The target is a dynein light chain from the Sarcocystidae, a small subunit of the dynein motor complex. The site lies mostly near its N-terminus, where a strand runs through an acidic loop into a helix. The binder is an antibody Fv with a heavy chain (HC) and a light chain (LC), each numbered sequentially.

Target sequence: MSLAKPVVRQADMDPAEVDFFINEATQALEICSTEQAVATYLKQQIQKRAEGAGGSTAWHVIVGRNFASNLTHETDHYLYFYIGQTGFLVWRTP

Starting design: VH: QVQLQQSGPELEKPGASVKISCKASGYTIADHYMNWVKQSHGKSLEWIGLIKDSIEFISYNQKFRGKATLTVDKSSSTAYMDLLSLTSEDSAVYFCARSDLLTSALDYWGSGTPVTVSS VL: DIELTQSPAIMSASPGEKVTMTCSASSSVSSVHWYQQKSGTSPKRWIYDTSNLASGVPGRFSGSGSGNSYSLTISSVEAEDDATYYCQQTGKLPLTFGSGTKVEIK

A model of the two together, with the target as the first chain:
């Protein structure tokens, strides 16, 4: 069994953060049994990283298969990607 | 050990295109960001863009949209940059450089490919 | 785009002198990286995440700063330090470099 290749759809974010979020999302899919748990896990890891760097903790996460969004985000803090058929939308607000 | 071997110097006429290669050894090319950097007159460094094939992510500096195209060929472990519609302003040394996965700092650099566009 | 302004553009120093150069960002960033480039060669990663020395970098080099203001210091310059030093930020796309500080050792 293997997880599908991650695919970035849109990114406005530090490349190292893109990697961090994708790696944490991959781990979340391996250890969590529901999309709600995946979203919670990922948000916790993102906020932990942000607090360590002295940054904002107002991050938001959507996990699911079929969704659309229209939102306003802080510049350079938006990431939309898939792992298999599971979509991940991550963004920060001031 | 990581090495980035770039293709040799290019001399071209205005309006031509050139394809610069960067062969990676010592790691899996698709699993790291490959950056391209322009250095004009041995002075300023300008980031052109990056590509990470394993996550299908490409980002361009807006200044180079339509000028540069980045690709990766996993089977040959080679990254490419195509420069289109060359002008004298494109004369520079072009580097490939790999991002460190944790910091995004450019930890390994190619030797550089000089491109000269004659009038 | 975040503009990184390096100062001075050029400096001269005698062996043993302390040298400090600065990198000012137009908007706050979390950290900067520094590269050393000698004539005719590729840049080398020198300092990353503001203050961490890359492998093989002599201990006389140090980096510091936060927010909009960062610096690289050489406590006692040596002839081999003759090079151009560039700062870089990676927190915002497009990635940007400073204009460079050329250090000439007498």
């Amino acid at each position: 069994m293997s997880l599908a290749k991650p695919v970035v759809r849109q990114a406005d974010m530090d490349p190292a953060e893109v990697d961090f979020f994708i790696n944490e999302a991959t781990q979340a899919l391996e250890i969590c049994s529901t999309e709600q748990a995946v979203a919670t896990y990922l948000k916790q890891q993102i906020q932990k990283r942000a607090e360590g760097a002295g940054g904002s903790t107002a991050w938001h996460v959507i996990v699911g298969r079929n969704f659309a969004s229209n939102l306003t985000h802080e510049t350079d803090h938006y990431l939309y990607f898939y792992i298999g058929q599971t979509g991940f939308l991550v963004w920060r607000t001031p | 050990q990581v090495q980035l071997q770039q293709s040799g110097p290019e001399l071209e006429k205005p309006g031509a295109s050139v394809k610069i290669s960067c062969k990676a050894s010592g790691y899996t090319i698709a699993d790291h960001y490959m950056n391209w950097v322009k250095q004009s007159h041995g002075k300023s460094l300008e980031w052109i863009g990056l590509i990470k094939d394993s996550i299908e992510f490409i980002s361009y500096n807006q200044k180079f949209r339509g000028k540069a195209t980045l690709t990766v060929d996993k089977s040959s472990s080679t990254a490419y940059m195509d420069l289109l519609s060359l002008t004298s302003e494109d004369s520079a040394v072009y580097f490939c450089a790999r991002s460190d996965l944790l910091t995004s700092a450019l930890d390994y650099w190619g030797s550089g490919t000089p491109v000269t566009v004659s009038s | 785009d975040i503009e990184l302004t390096q100062s001075p553009a050029i400096m001269s120093a005698s062996p043993g002198e302390k040298v400090t150069m600065t990198c000012s960002a137009s908007s706050s960033v979390s950290s900067v990286h520094w590269y050393q480039q000698k004539s005719g060669t590729s840049p080398k990663r020198w300092i990353y995440d503001t203050s961490n020395l890359a492998s093989g970098v002599p201990g006389r080099f140090s980096g510091s700063g936060s927010g909009n203001s960062y610096s690289l210091t050489i406590s006692s310059v040596e002839a081999e330090d003759d090079a151009t030093y560039y700062c870089q930020q990676t927190g915002k796309l497009p990635l940007t470099f400073g204009s460079g500080t050329k250090v000439e050792i007498k």

Every structure and outcome here is computed, with nothing measured in the lab. Each candidate is built on the best design so far, called the reference, and compared with it. Residues marked HC or LC are the binder's, and all others are the target's.

What does HC Y33S do? Predicted affinity falls sharply, and no reliable pose emerges. HC Tyr33, in CDR-H1, rests against the target's Pro15 and Asp19, hydrogen bonding to the former's backbone and to the latter. Serine keeps a hydroxyl but is probably too short to reach either.

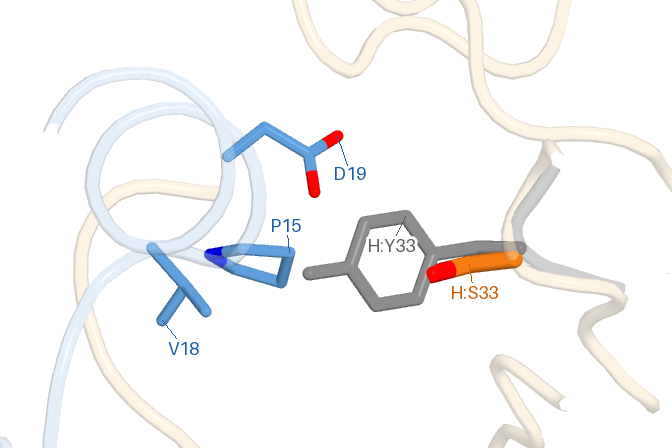
HC Y33S overlaid on the reference pose near Pro15, Val18 and Asp19, with the old side chain gray, the new one orange and target residues blue. Here and below, any dashes link polar atoms that lie close in one sampled model; the text goes by what most predictions agree on, which may be fewer bonds.

How does HC K52I+S104N fare? It underperforms badly in silico, leaving the binding mode uncertain. HC Lys52 in CDR-H2 forms a salt bridge with Asp19, which isoleucine cannot do. HC Ser104 in CDR-H3 hydrogen bonds to Asp14 and the Ala16 backbone, where asparagine may fit poorly. Either substitution could be responsible.

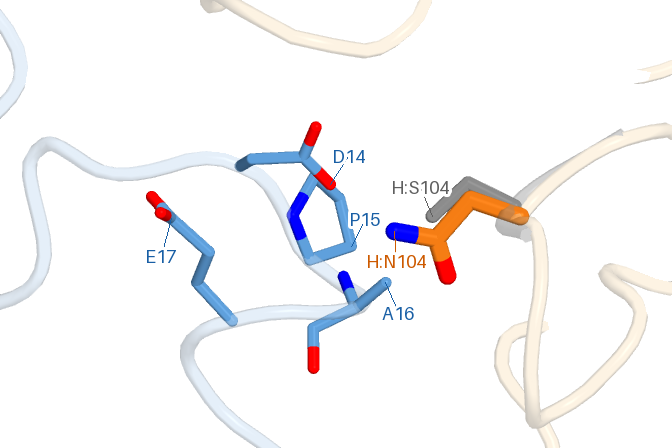
HC S104N overlaid on the reference pose, with Asp14, Pro15, Ala16 and Glu17.

What about HC L102I, in CDR-H3? It is predicted to be tolerated, with no real gain. Both isomers only graze Ala16, so their different branching probably matters little.

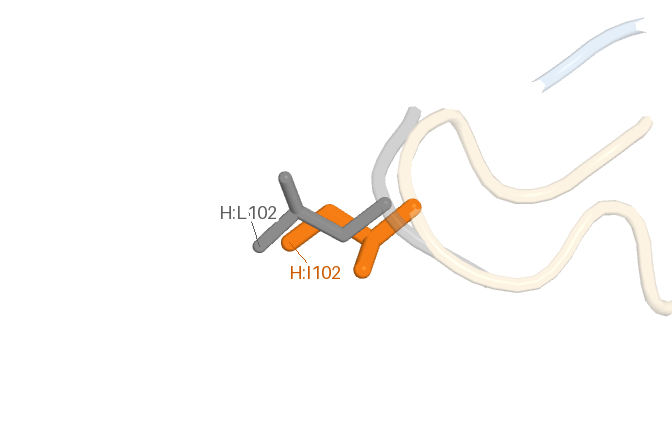
HC L102I, with no target residue close enough to draw.

What happens with HC Y33F+L50V? The pair is expected to hurt severely, and yields no dependable pose. Phenylalanine lacks the hydroxyl behind HC Tyr33's hydrogen bonds, while valine shortens a CDR-H2 side chain that leans on Pro15. Losing the hydrogen bond donor is a plausible cause, though the two effects cannot be separated.

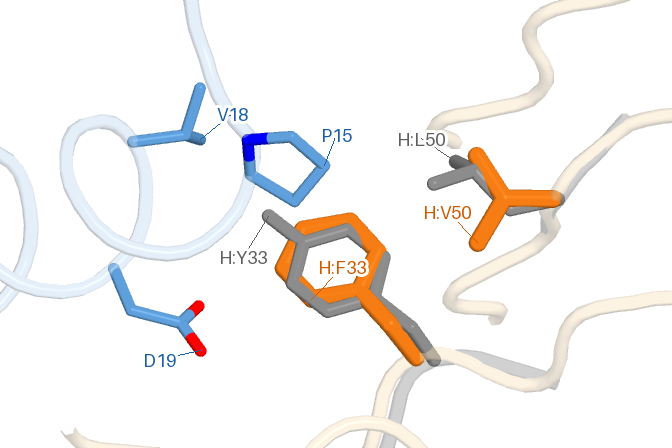
HC Y33F+L50V, with Pro15, Val18 and Asp19.

How does HC L101G compare? The score is essentially unchanged, and the reference stays. HC Leu101 in CDR-H3 brushes Ala16 and Asp19, whereas glycine makes no lasting contact. The hydrogen bonds from HC Ser104 also vanish, as does one from the HC Asp53 backbone to Lys5, suggesting that these are dispensable in this setting.

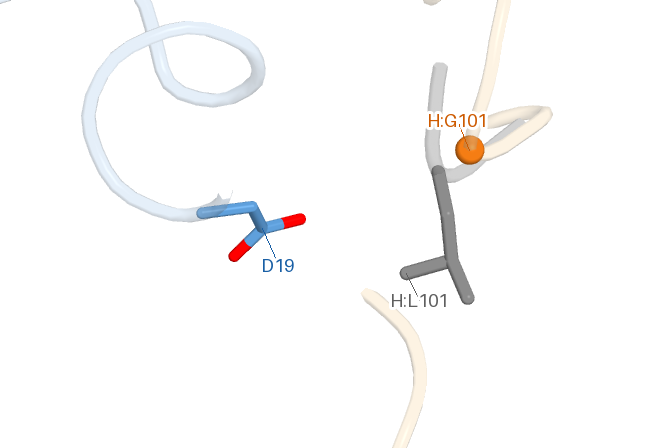
HC L101G, with Asp19.

What comes of HC I55L+L101F? This candidate is far inferior by the score and has no trustworthy pose. HC Ile55 in CDR-H2 nestles against Pro6, Val8 and Ile22, with a backbone-to-backbone hydrogen bond to Val8. Leucine might fit that patch differently, or phenylalanine might crowd the helix from HC position 101.

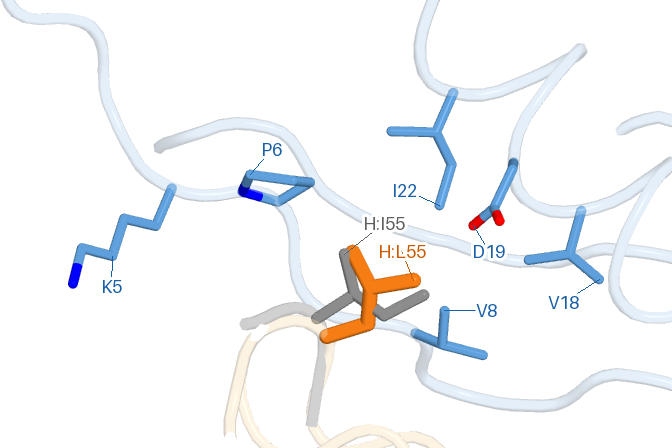
HC I55L, with Lys5, Pro6, Val8, Val18, Asp19 and Ile22.

What does HC I55Y do? It outperforms in silico and becomes the reference. Tyrosine keeps isoleucine's packing and backbone bond while extending to Asp19, and LC Thr90 gains a hydrogen bond to Asp14. A ring with a polar tip seems well suited to a hydrophobic patch bordered by an acid.

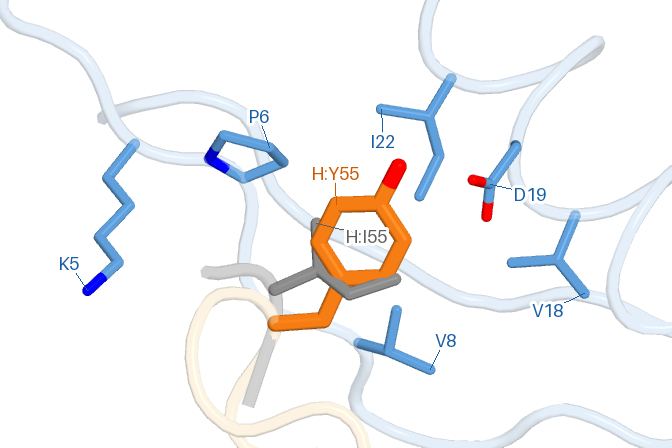
HC I55Y, with Lys5, Pro6, Val8, Val18, Asp19 and Ile22.

And HC F57L, further along CDR-H2? Predicted affinity falls. Leucine touches Val8 and Ala11 just as phenylalanine does, so the contacts alone do not explain the drop. A broad, flat ring may cover the strand better.

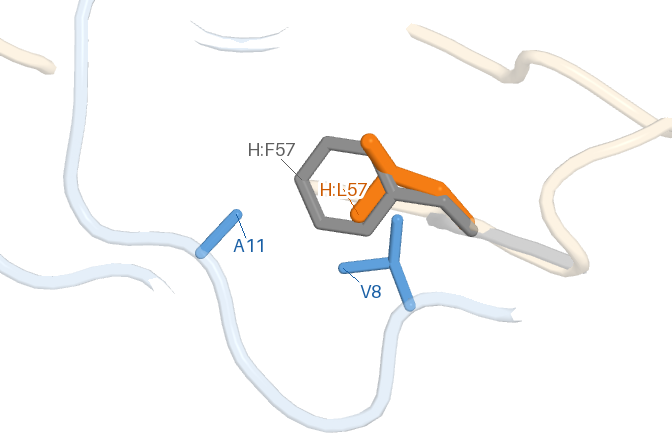
HC F57L, with Val8 and Ala11.

How does LC L93I fare in CDR-L3? The predicted effect is neutral. Leucine skims Ala11, Asp12 and Met13, while isoleucine settles against Asp12 and hydrogen bonds to it through its backbone. The closer contact brings no clear benefit and is not carried forward.

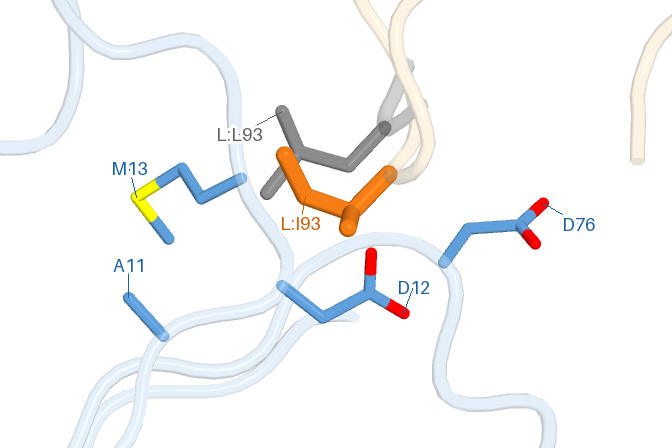
LC L93I, with Ala11, Asp12, Met13 and Asp76.

What about LC G91Y+L95I, in the same loop? The pair is predicted to be advantageous, and both substitutions enter the reference. LC Gly91 hardly meets Asp14, but tyrosine lies against His77, bonds to it through its backbone and hydrogen bonds to Arg92. LC Ile95 gives up leucine's faint contact with Pro15. The new contacts point to the tyrosine, although neither substitution is tested alone.

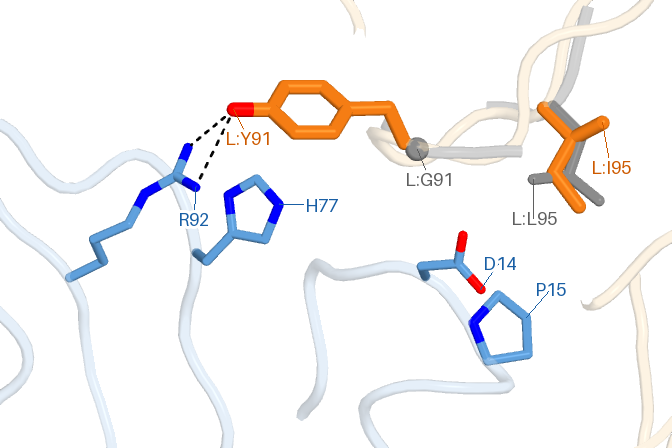
LC G91Y+L95I, with Asp14, Pro15, His77 and Arg92.

What happens with HC S104D+LC Y91F? Predicted affinity falls steeply, and the pose becomes unreliable. Aspartate puts a negative charge where HC Ser104 bonds to the acidic Asp14, and phenylalanine removes the hydroxyl that can bond to Arg92. Repulsion, the lost bond or both could be the cause.

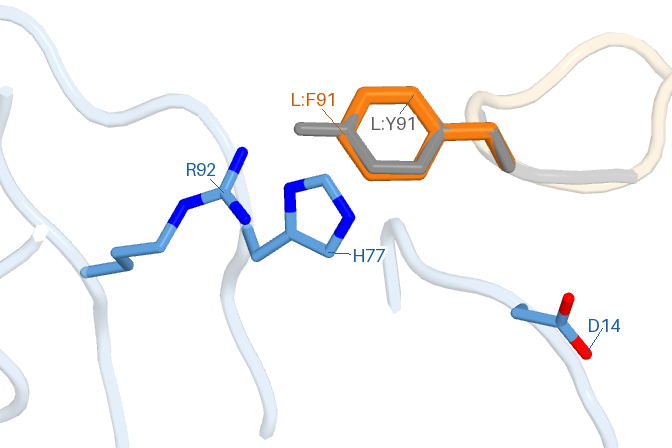
LC Y91F overlaid on the reference pose, with Asp14, His77 and Arg92.

How does HC Y33W compare? It is superior by the score and becomes the reference. Tryptophan retains tyrosine's packing and hydrogen bonds at Pro15 and Asp19, and also reaches Val18. Elsewhere, HC Phe57 picks up Gln10, and LC Leu93 gains packing and a backbone bond with Asp12. A large ring with a donor appears to suit this spot, consistent with the serine and phenylalanine candidates.

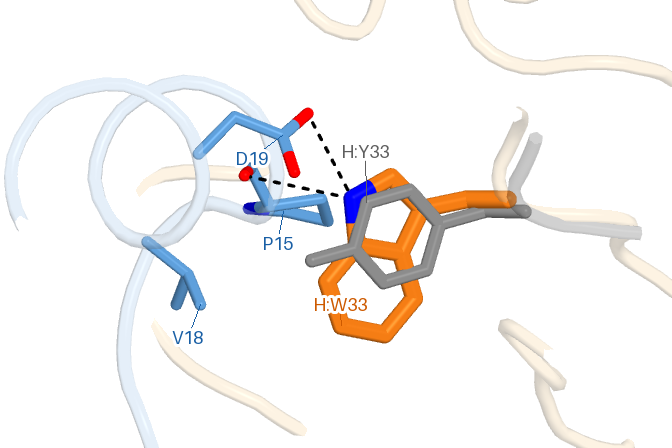
HC Y33W, with Pro15, Val18 and Asp19.

What does HC L102Q do? Predicted affinity holds steady, as does the reference. Glutamine, like leucine, only grazes Ala16, so this position seems to accept polar and nonpolar side chains alike.

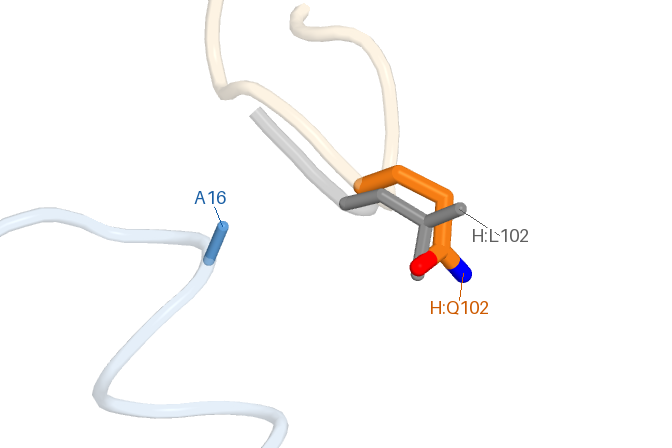
HC L102Q, with Ala16.

And HC D53E, in CDR-H2? It is expected neither to help nor to hurt, and is not kept. Both acids make only marginal contact with Lys5, so the extra length forms no salt bridge. HC Trp33 loses its packing against Asp19 at no evident cost.

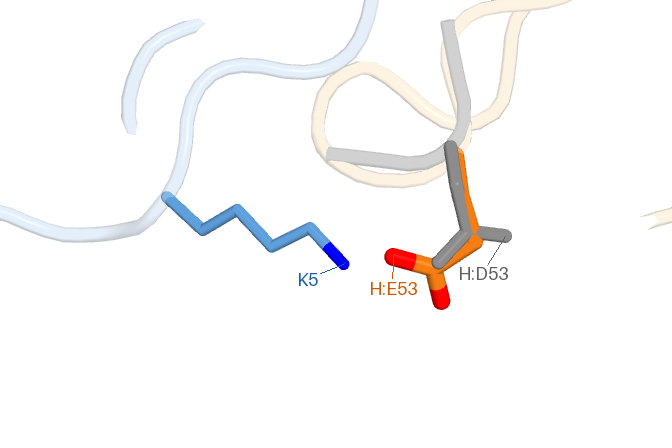
HC D53E, with Lys5.

How does HC F57L fare on the present reference? It underperforms in silico by a wide margin. Phenylalanine now spans Val8, Gln10 and Ala11, while leucine holds only Val8. HC Tyr55 gains Val18, but HC Trp33 loses its bond to the Pro15 backbone and LC Leu93 its backbone bond to Asp12. The ring may help seat the neighboring loops.

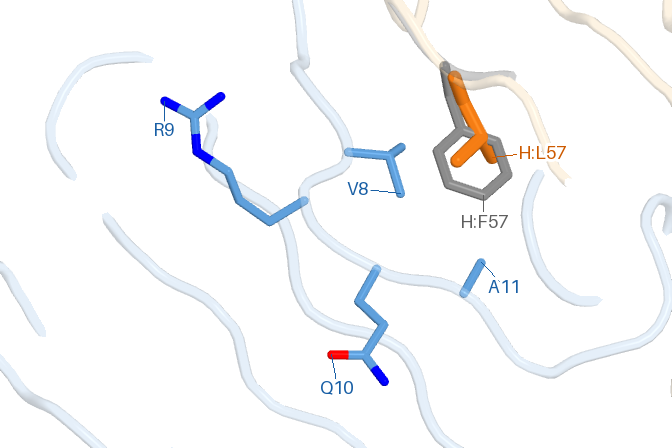
HC F57L, with Val8, Arg9, Gln10 and Ala11.

What comes of HC E56T+T103N? The pair is predicted to be highly damaging, with no credible pose. HC Glu56 in CDR-H2 lies along Lys5 and Val7 and forms a salt bridge with Lys5, which threonine cannot replace. HC Thr103 in CDR-H3 only brushes Asp14 and Ala16, yet its substitution could also contribute.

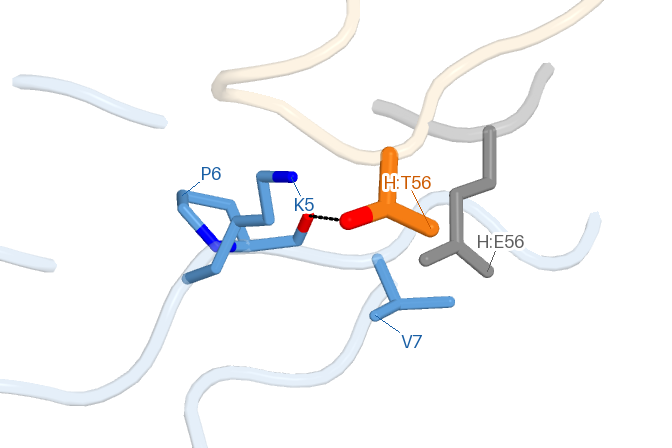
HC E56T, with Lys5, Pro6 and Val7.

What about HC L50H+D53S? Predicted affinity plunges, and no firm pose is found. HC Leu50 and HC Asp53 have only slight contact with Pro15 and Lys5 respectively, which does little to explain the result. The substitutions may disturb the shape of CDR-H2.

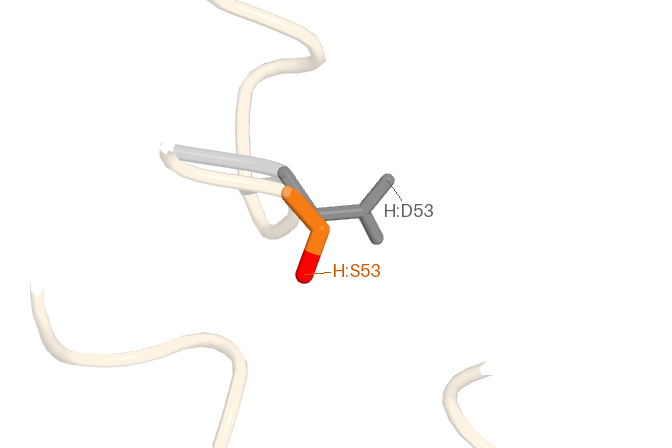
HC D53S overlaid on the reference pose, with no target residue close enough to draw.

How does HC T103V compare? It is far inferior by the score, and its pose is uncertain. Threonine's light contact with Asp14 and Ala16 does not account for this. Valine is similar in shape but lacks the hydroxyl, which may support CDR-H3 or suit the polar surroundings.

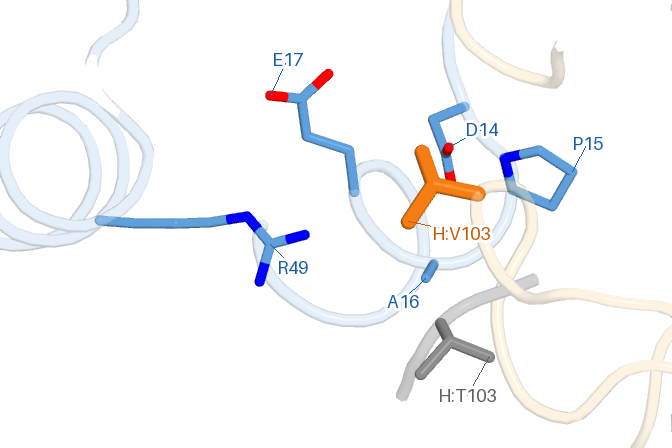
HC T103V overlaid on the reference pose, with Asp14, Pro15, Ala16, Glu17 and Arg49.

The best design carries HC Y33W+I55Y and LC G91Y+L95I. It far outperforms the starting design in silico, and its interface is modelled with confidence.

Final design: VH: QVQLQQSGPELEKPGASVKISCKASGYTIADHWMNWVKQSHGKSLEWIGLIKDSYEFISYNQKFRGKATLTVDKSSSTAYMDLLSLTSEDSAVYFCARSDLLTSALDYWGSGTPVTVSS VL: DIELTQSPAIMSASPGEKVTMTCSASSSVSSVHWYQQKSGTSPKRWIYDTSNLASGVPGRFSGSGSGNSYSLTISSVEAEDDATYYCQQTYKLPITFGSGTKVEIK

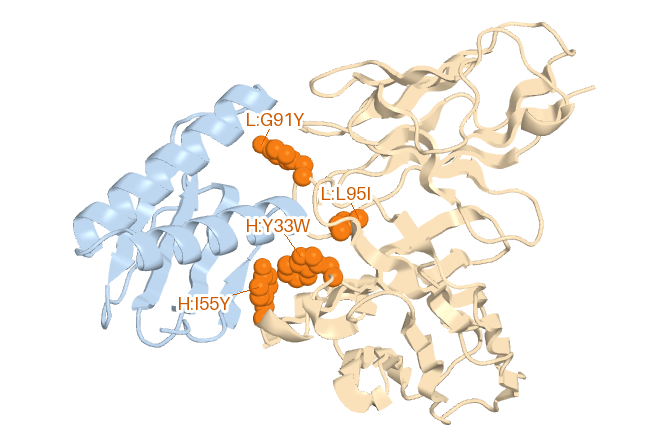
The final complex, with the target pale blue, the binder pale orange and side chains that differ from the start as orange spheres.

Against this target, the predictions favor aromatic side chains, most with a hydrogen bond donor. HC Trp33 covers Pro15, Val18 and Asp19, while HC Tyr55 fills the patch of Pro6, Val8 and Ile22 and, in the final model, hydrogen bonds to Asp19. HC Phe57 lies over Val8, Gln10 and Ala11, and LC Tyr91 extends the interface to His77 and Arg92.

Around those rings, the predictions favor keeping complementary charges, with HC Lys52 facing Asp19 and HC Glu56 facing Lys5, and small hydroxyl side chains near Asp14 at HC Ser104 and LC Thr90. Support for these comes from modelled contacts and, for the HC residues, paired substitutions, so it is less direct.

The clearest things to avoid are serine at HC position 33, leucine at HC position 57 and valine at HC position 103, and an added acid beside Asp14 is suspect. HC positions 53, 101 and 102 and LC position 93 offer some latitude, but light contact alone does not mean a substitution will be predicted to be tolerated.